# Nanobody recognition of a loop on a Bacteroidota ferredoxin

A proline, set in a loop among acidic residues, is the most distinctive feature of this site on a ferredoxin from Bacteroidota. All structures and binding effects described here are computed predictions, not measurements.

Target sequence: MGQITIENLNNKEISNTDNSKSVLDIIHESGIDWMHACGKKGRCTTCKIIVVEGADQLSPIEETEQLLFDAGKLQSGERVACQAKLLGDVKVRVADKNKFPHMTYTA

Starting nanobody: QLQLVESGGGLVQAGGSMRLSCAASGSIINFIMGWHRQAPGKQRELVAAIYAGRTSYDDSVKGRFTISRDNTKNTVYLQMNSLKVEDTAVYYCARSYGKSYRGTYWGQGTQVTVSS

Structure prediction before any mutation:
């Protein structure tokens, strides 16, 4: 169980008690729009999160996600939300490239 | 290519202590890190694993061995106390994906020999 804080969505806090859910599923189930162009399959980076705090409170990187790092599609401090599970408290940001025009972000 | 380099092995008397180090050429923060060992005539076995602050140990080493990590140095340690002759083995550092251990990267190993 843990809490996600989305820093540039006015520090929106989301609590979760199910360690089997991806970070993306937790965000979506709370009613927040988040990009996921590849259908949550871990093949793209549109669902990425920028990890501000609590990097080690996300589940370990798996092979699919590592391929994105190897290809240069994912940078240090970033994770793919559809592949990461929440183990504890984290603070994240929406990347500028992945912001939706219909949403209001606080930085 | 990720490289894992073990050091700190050698000869030690039973009852003694030894600290192994594993230096990684890249970040280890989001990977399961572990120490495995292979004694003569035996299969390689997991000794200890760590992810974040979560550790696990084989029953034969609990209370005697401590795994730890320094994420800023990309280094994993194995502190071995109260060493026994049966701890004699080649010790390998490993970086693993999740629980499957698929795609494990291995170091070259460091020999630990415990004499009576």
């Amino acid at each position: 169980m843990g809490q996600i804080t989305i820093e540039n969505l006015n520090n929106k806090e989301i609590s979760n008690t199910d360690n089997s859910k991806s970070v993306l599923d937790i965000i979506h189930e709370s009613g927040i729009d988040w990009m996921h162009a590849c259908g949550k399959k871990g093949r793209c980076t549109t669902c990425k999160i920028i990890v501000v705090e609590g990097a080690d409170q996300l589940s370990p990187i798996e092979e699919t996600e590592q391929l994105l790092f190897d290809a240069g599609k994912l940078q240090s401090g970033e994770r793919v939300a559809c592949q990461a599970k929440l183990l504890g408290d984290v603070k994240v940001r929406v990347a500028d490239k992945n912001k939706f025009p219909h949403m209001t972000y606080t930085a | 290519q990720l490289q894992l380099v073990e050091s700190g092995g050698g000869l030690v008397q039973a009852g003694g202590s030894m600290r192994l180090s594993c230096a990684a050429s890249g970040s280890i923060i989001n990977f399961i890190m572990g120490w495995h060992r292979q004694a003569p005539g035996k299969q390689r076995e997991l000794v200890a694993a760590i992810y974040a602050g979560r550790t696990s140990y084989d029953d034969s080493v609990k209370g005697r061995f401590t795994i730890s990590r320094d994420n800023t140095k990309n280094t994993v340690y194995l502190q071995m106390n109260s060493l026994k002759v049966e701890d004699t083995a080649v010790y390998y550092c490993a970086r693993s994906y999740g629980k499957s251990y698929r795609g494990t990267y291995w170091g070259q190993g460091t020999q630990v020999t415990v004499s009576s």

Numbering is sequential along each chain and follows no antibody scheme. In the starting model, CDR1 of the binder places I29 against target D56, N30 and F31 against I61, and I32 against the proline, P60. From CDR2, Y51 lies across target S59, P60 and L87, while A52 meets D56 and R54 meets L87. Y97 in CDR3 reaches target E62, E63 and Q66. Each mutant is built from, and compared with, the working design, meaning the best sequence so far.

1. Bearing the N30W and G98H substitutions, the binder is predicted to bind less strongly. Binder N30 had formed hydrogen bonds to the backbone of target A55 and I61, while G98 grazed P60, I61 and E62. The mutant cannot be placed reliably on the target. Crowding by the new rings is plausible, but neither substitution can be blamed alone.

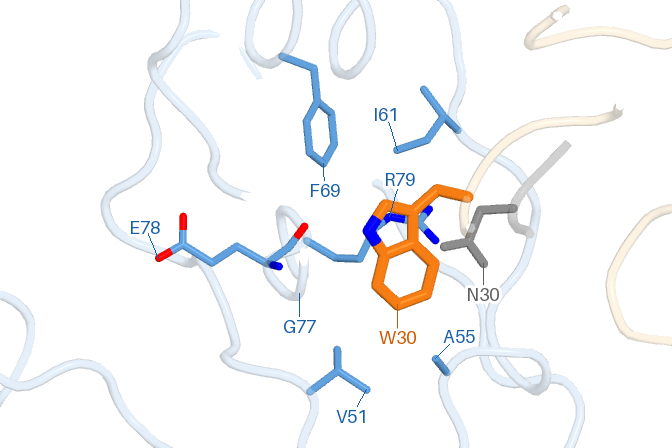
N30W near target A55, I61 and R79, with the old side chain gray, the new one orange and target residues blue. In every panel, a dashed line is a polar contact in that particular model; only those that persist from model to model count as bonds in the text.

2. Once I32L and K99Q are in the sequence, affinity is expected to be lower. Binder I32 had rested on target P60, and K99 had brushed E62. Altered branching beside the proline or lost charge near the glutamate could matter, but the modelled complex is too uncertain to say.

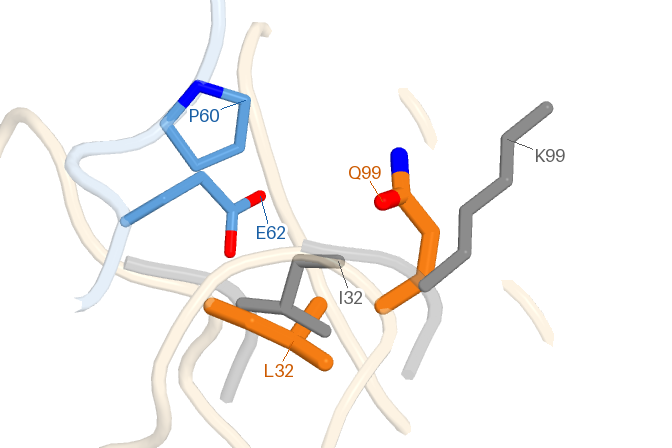
I32L and K99Q with target P60 and E62.

3. Taken alone, the Y97L mutant is predicted to bind far more tightly, and it becomes the working design. Leucine keeps the tyrosine's contacts with the helical target residues E63 and Q66 but gives up E62. A compact aliphatic side chain may fit here more easily than a long aromatic one.

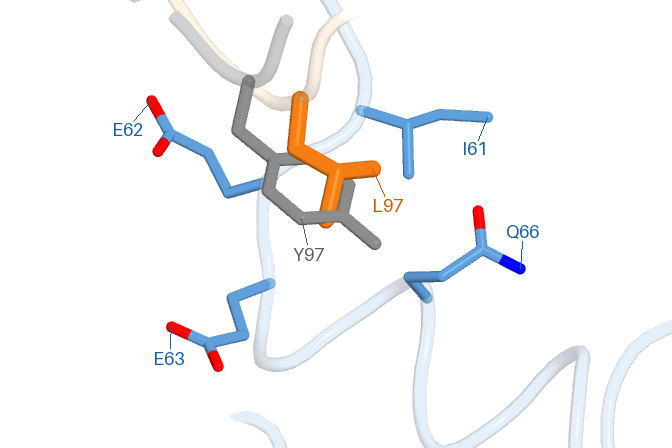
Y97L beside target E62, E63 and Q66.

4. With N30S and A52G, the modelled association improves, and both are carried forward. Binder S30 loses the hydrogen bond to target A55 but keeps its packing and backbone hydrogen bond with I61. Binder G52 only skims D56 and Q57, while Y51 gains contact with D56. Smaller residues may let the loops settle better, although their contributions cannot be separated.

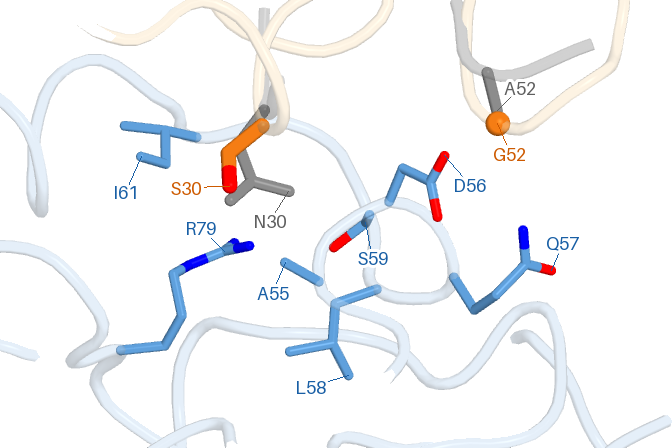
N30S and A52G among target A55, D56, Q57 and I61.

5. Bearing F31Y, the binder is computed to bind more strongly, and the substitution is kept. The ring still lies against target I61, and the residue now also contacts Q66 and forms a hydrogen bond with it. Pairing the added hydroxyl with this polar glutamine probably accounts for the gain.

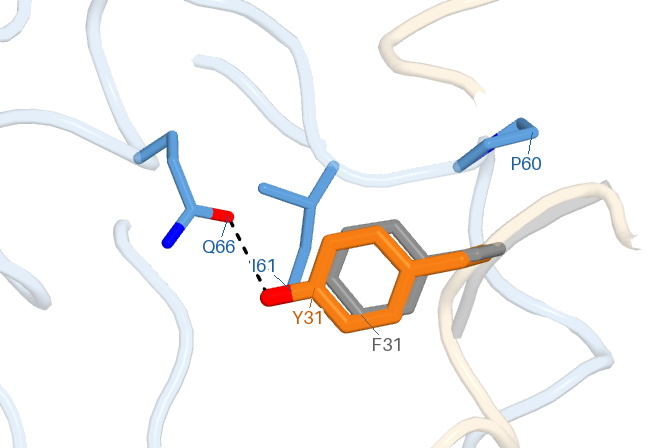
F31Y with target P60, I61 and Q66.

6. Once Y51G is introduced, predicted affinity is far lower. The tyrosine had covered target D56, S59 and P60 and made a hydrogen bond to the L58 backbone, whereas glycine maintains no contact. Aromatic rings generally pack well against proline, so the binder likely loses both a fitted surface and a polar anchor.

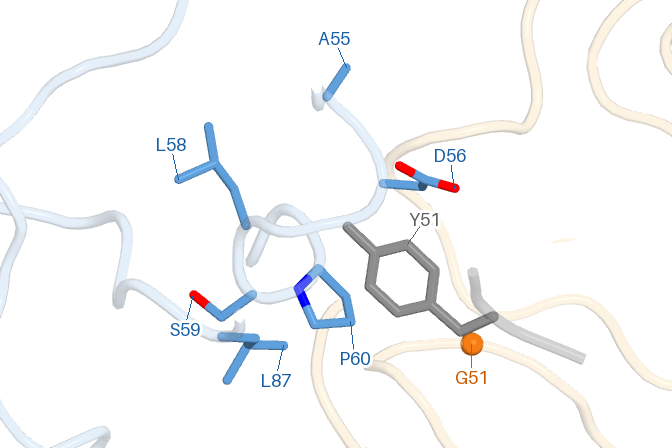
Y51G facing target D56, L58, S59 and P60.

7. Taken together, I32F and G98N are expected to give far weaker binding. Binder F32 still meets target P60. In the working design, G98 now shares a backbone hydrogen bond with target I61, but N98 lacks it and merely grazes E62. Glycine may permit a closer approach of the main chain, though the bulkier phenylalanine could also contribute to the loss.

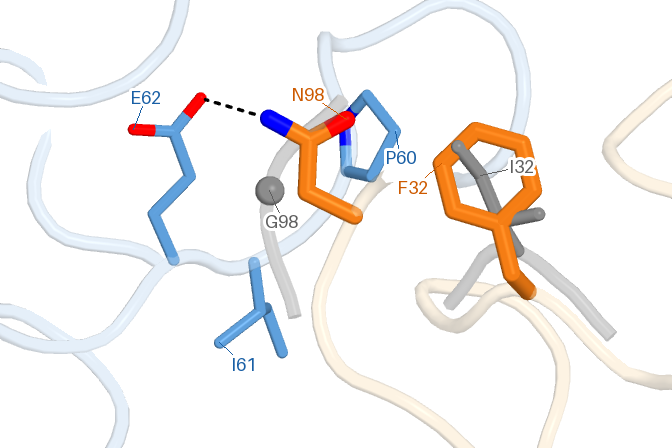
I32F and G98N around target P60, I61 and E62.

8. With R54K, the predicted association seems to hold, and the working design stays as it is. The arginine by now makes only glancing contact with target L87, and lysine makes none that persists, so there appears to be little to lose.

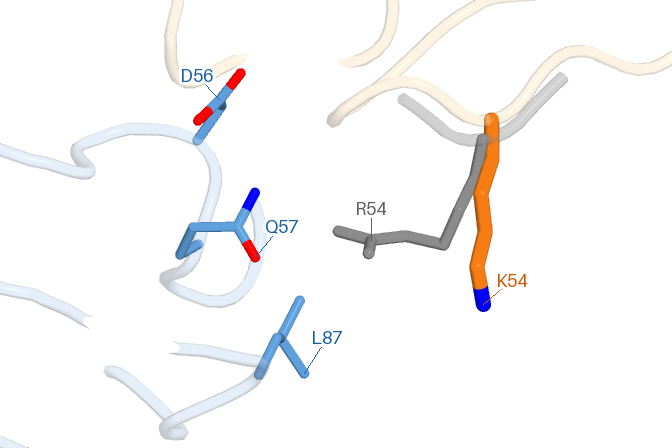
R54K near target D56, Q57 and L87.

9. Bearing Y31M, the binder is predicted to bind far less strongly. Methionine retains neither the packing against target I61 and Q66 nor the hydrogen bond to Q66, and binder G98 loses its backbone bond to I61. A new hydrogen bond from binder R95 to Q66 evidently does not compensate. The rigid ring may help hold the neighbouring interface in place.

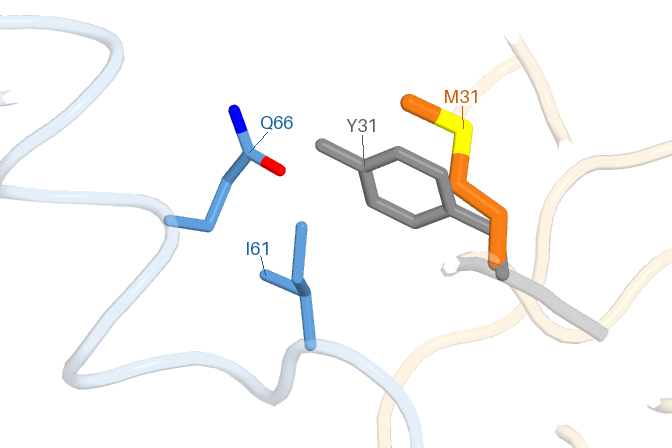
Y31M beside target I61 and Q66.

10. Once Y51R is in the sequence, computed affinity falls sharply. Arginine might seem a good partner for target D56, but the mutant adopts no dependable binding arrangement. Presumably a flexible, charged chain cannot replace the ring on S59 and P60 or its hydrogen bond to L58.

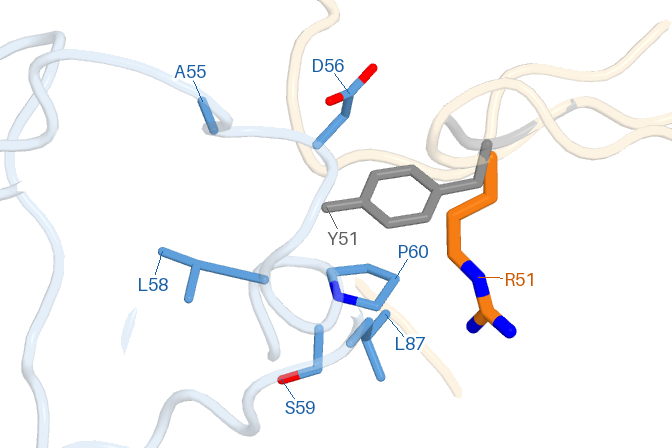
Y51R laid onto the earlier design's pose, with target D56, L58, S59 and P60.

11. Taken alone, the S30Y mutant is expected to bind less tightly than the working design. Tyrosine preserves the packing and backbone hydrogen bond with target I61 and adds contacts with A55 and R79. These contacts do not explain the decline, although accommodating a large ring may carry a cost.

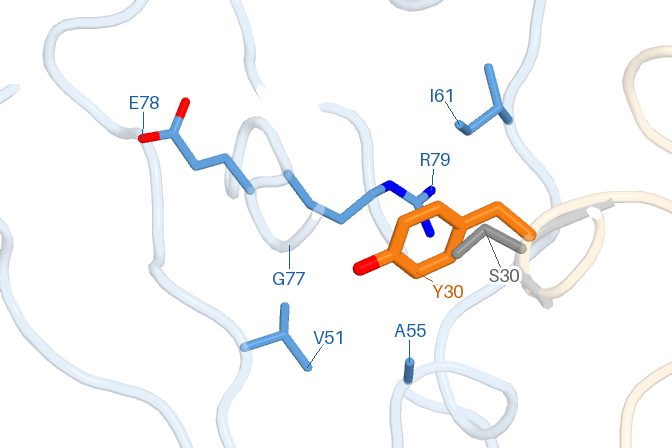
S30Y among target A55, I61 and R79.

12. With L97Y, the modelled association deteriorates. Restoring the original tyrosine recovers contact with target E62 alongside E63 and Q66. The reversal agrees with mutant 3 and suggests that fit matters more here than reach.

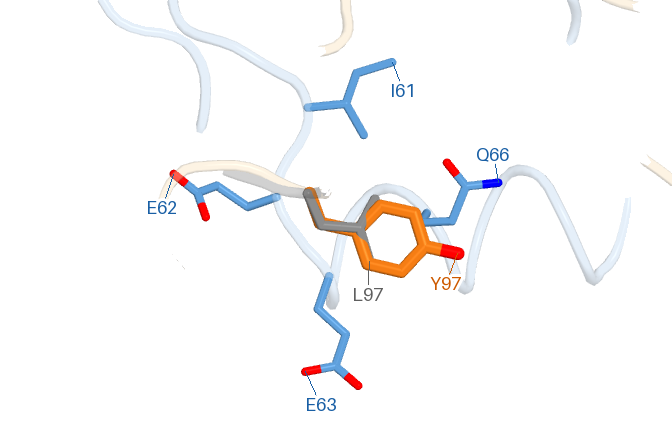
L97Y alongside target E62, E63 and Q66.

13. Bearing R54L, the binder is predicted to bind with about the same strength, and arginine is retained. Leucine loses the faint contact with target L87 and finds no stable replacement. The positive charge at this position therefore appears dispensable.

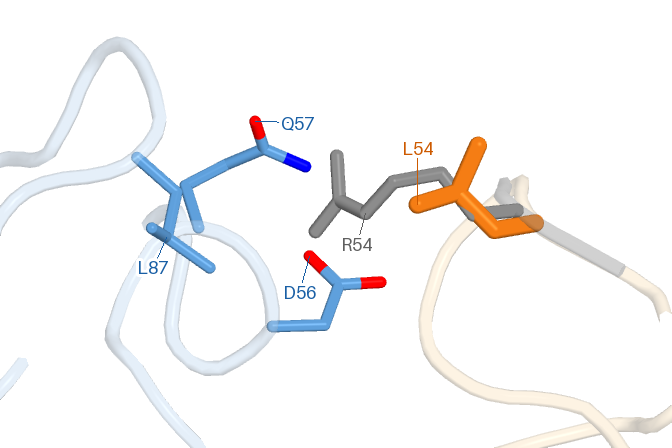
R54L with target D56, Q57 and L87.

14. Once Y51I is present, affinity is expected to be far lower. The mutant's placement is uncertain, so its contacts cannot be described. Isoleucine offers neither a flat ring for target P60 nor a hydroxyl for the L58 backbone, which suggests that hydrophobicity alone is insufficient.

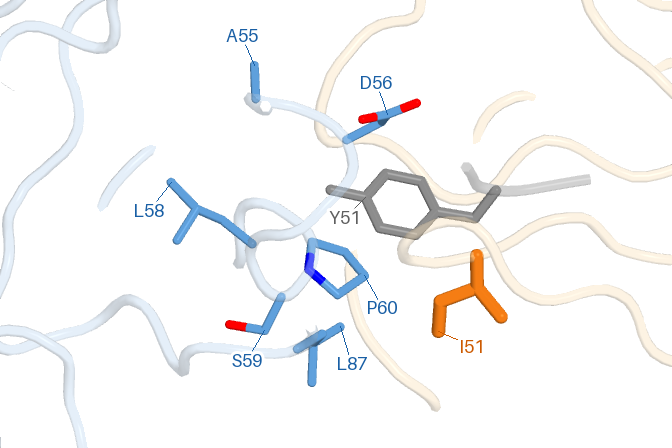
Y51I near target D56, L58, S59 and P60.

15. Taken together, S30Y and L97Y are predicted to weaken binding greatly. Binder Y30 again adds target A55 and R79, Y97 spreads over I61, E62, E63 and Q66, and binder R102 gains a salt bridge to E63. Each substitution is unfavourable singly, and their costs appear to accumulate despite the added contacts.

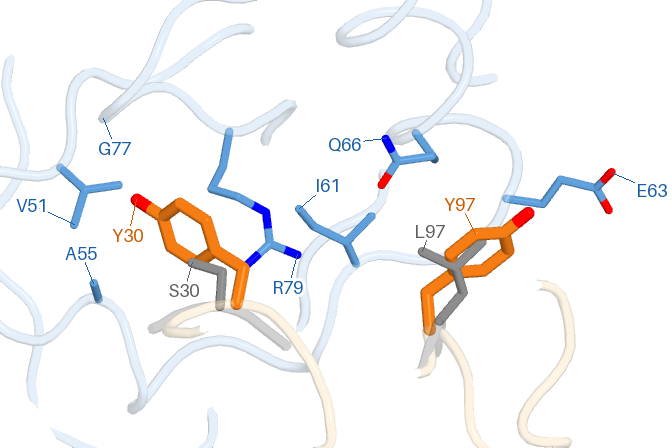
S30Y and L97Y with target A55, I61, E63, Q66 and R79.

16. With R54H, the computed association is essentially unchanged, and the substitution is not adopted. Histidine, like lysine and leucine, drops the marginal contact with target L87 and has no lasting partner, consistent with a position at the rim of the interface.

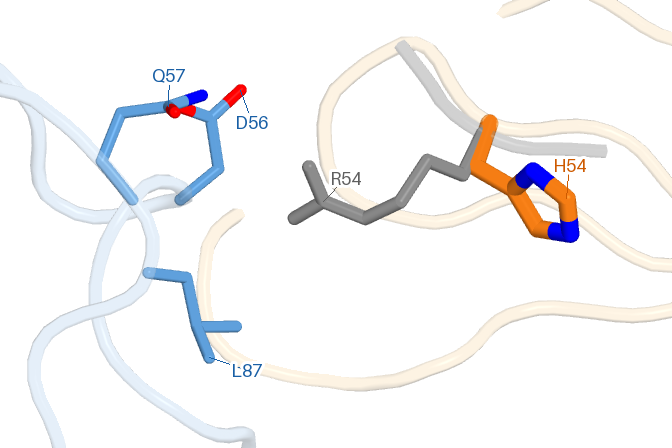
R54H beside target D56, Q57 and L87.

17. Bearing S30V, the binder is predicted to bind less strongly. Valine keeps both the packing and the backbone hydrogen bond with target I61, and binder R102 gains a salt bridge to E63, so the contacts leave the loss unexplained. A branched, nonpolar residue may suit this loop less well than serine.

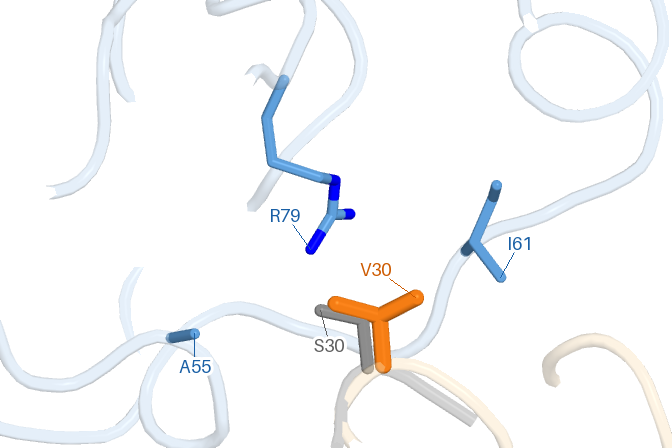
S30V near target A55, I61 and R79.

The best design overall is mutant 5, which carries N30S, F31Y, A52G and Y97L. Its interface is modelled with confidence, and it is predicted to bind far more strongly than the starting nanobody.

Final sequence: QLQLVESGGGLVQAGGSMRLSCAASGSIISYIMGWHRQAPGKQRELVAAIYGGRTSYDDSVKGRFTISRDNTKNTVYLQMNSLKVEDTAVYYCARSLGKSYRGTYWGQGTQVTVSS

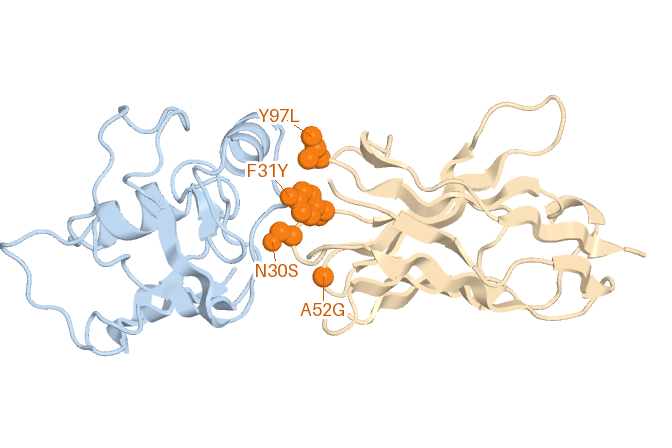
The whole final complex, with the target pale blue, the binder pale orange and side chains that differ from the start as orange spheres.

The predictions favour a binder that follows the target loop closely around P60 and I61, with tyrosines at binder positions 51 and 31. Y51 covers D56, S59 and P60 and bonds to the L58 backbone, while Y31 lies against I61 and bonds to Q66. Binder S30 and G98 both form backbone hydrogen bonds with I61, and small residues seem to suit them, although position 98 is never varied alone. At binder position 97, leucine is preferred to tyrosine against E63 and Q66. Further contacts come from binder I29 on A55 and D56, I32 on P60, and a salt bridge from framework R69 to D56, none of them tested in isolation.

The predictions disfavour replacing either tyrosine with the non-aromatic residues tried, exchanging S30 for tyrosine or valine, and restoring the ring at position 97. Binder position 54 tolerates varied chemistry without benefit. Additional contacts are an unreliable guide on this surface, which appears to reward hydrogen-bonding rings flanked by compact neighbours.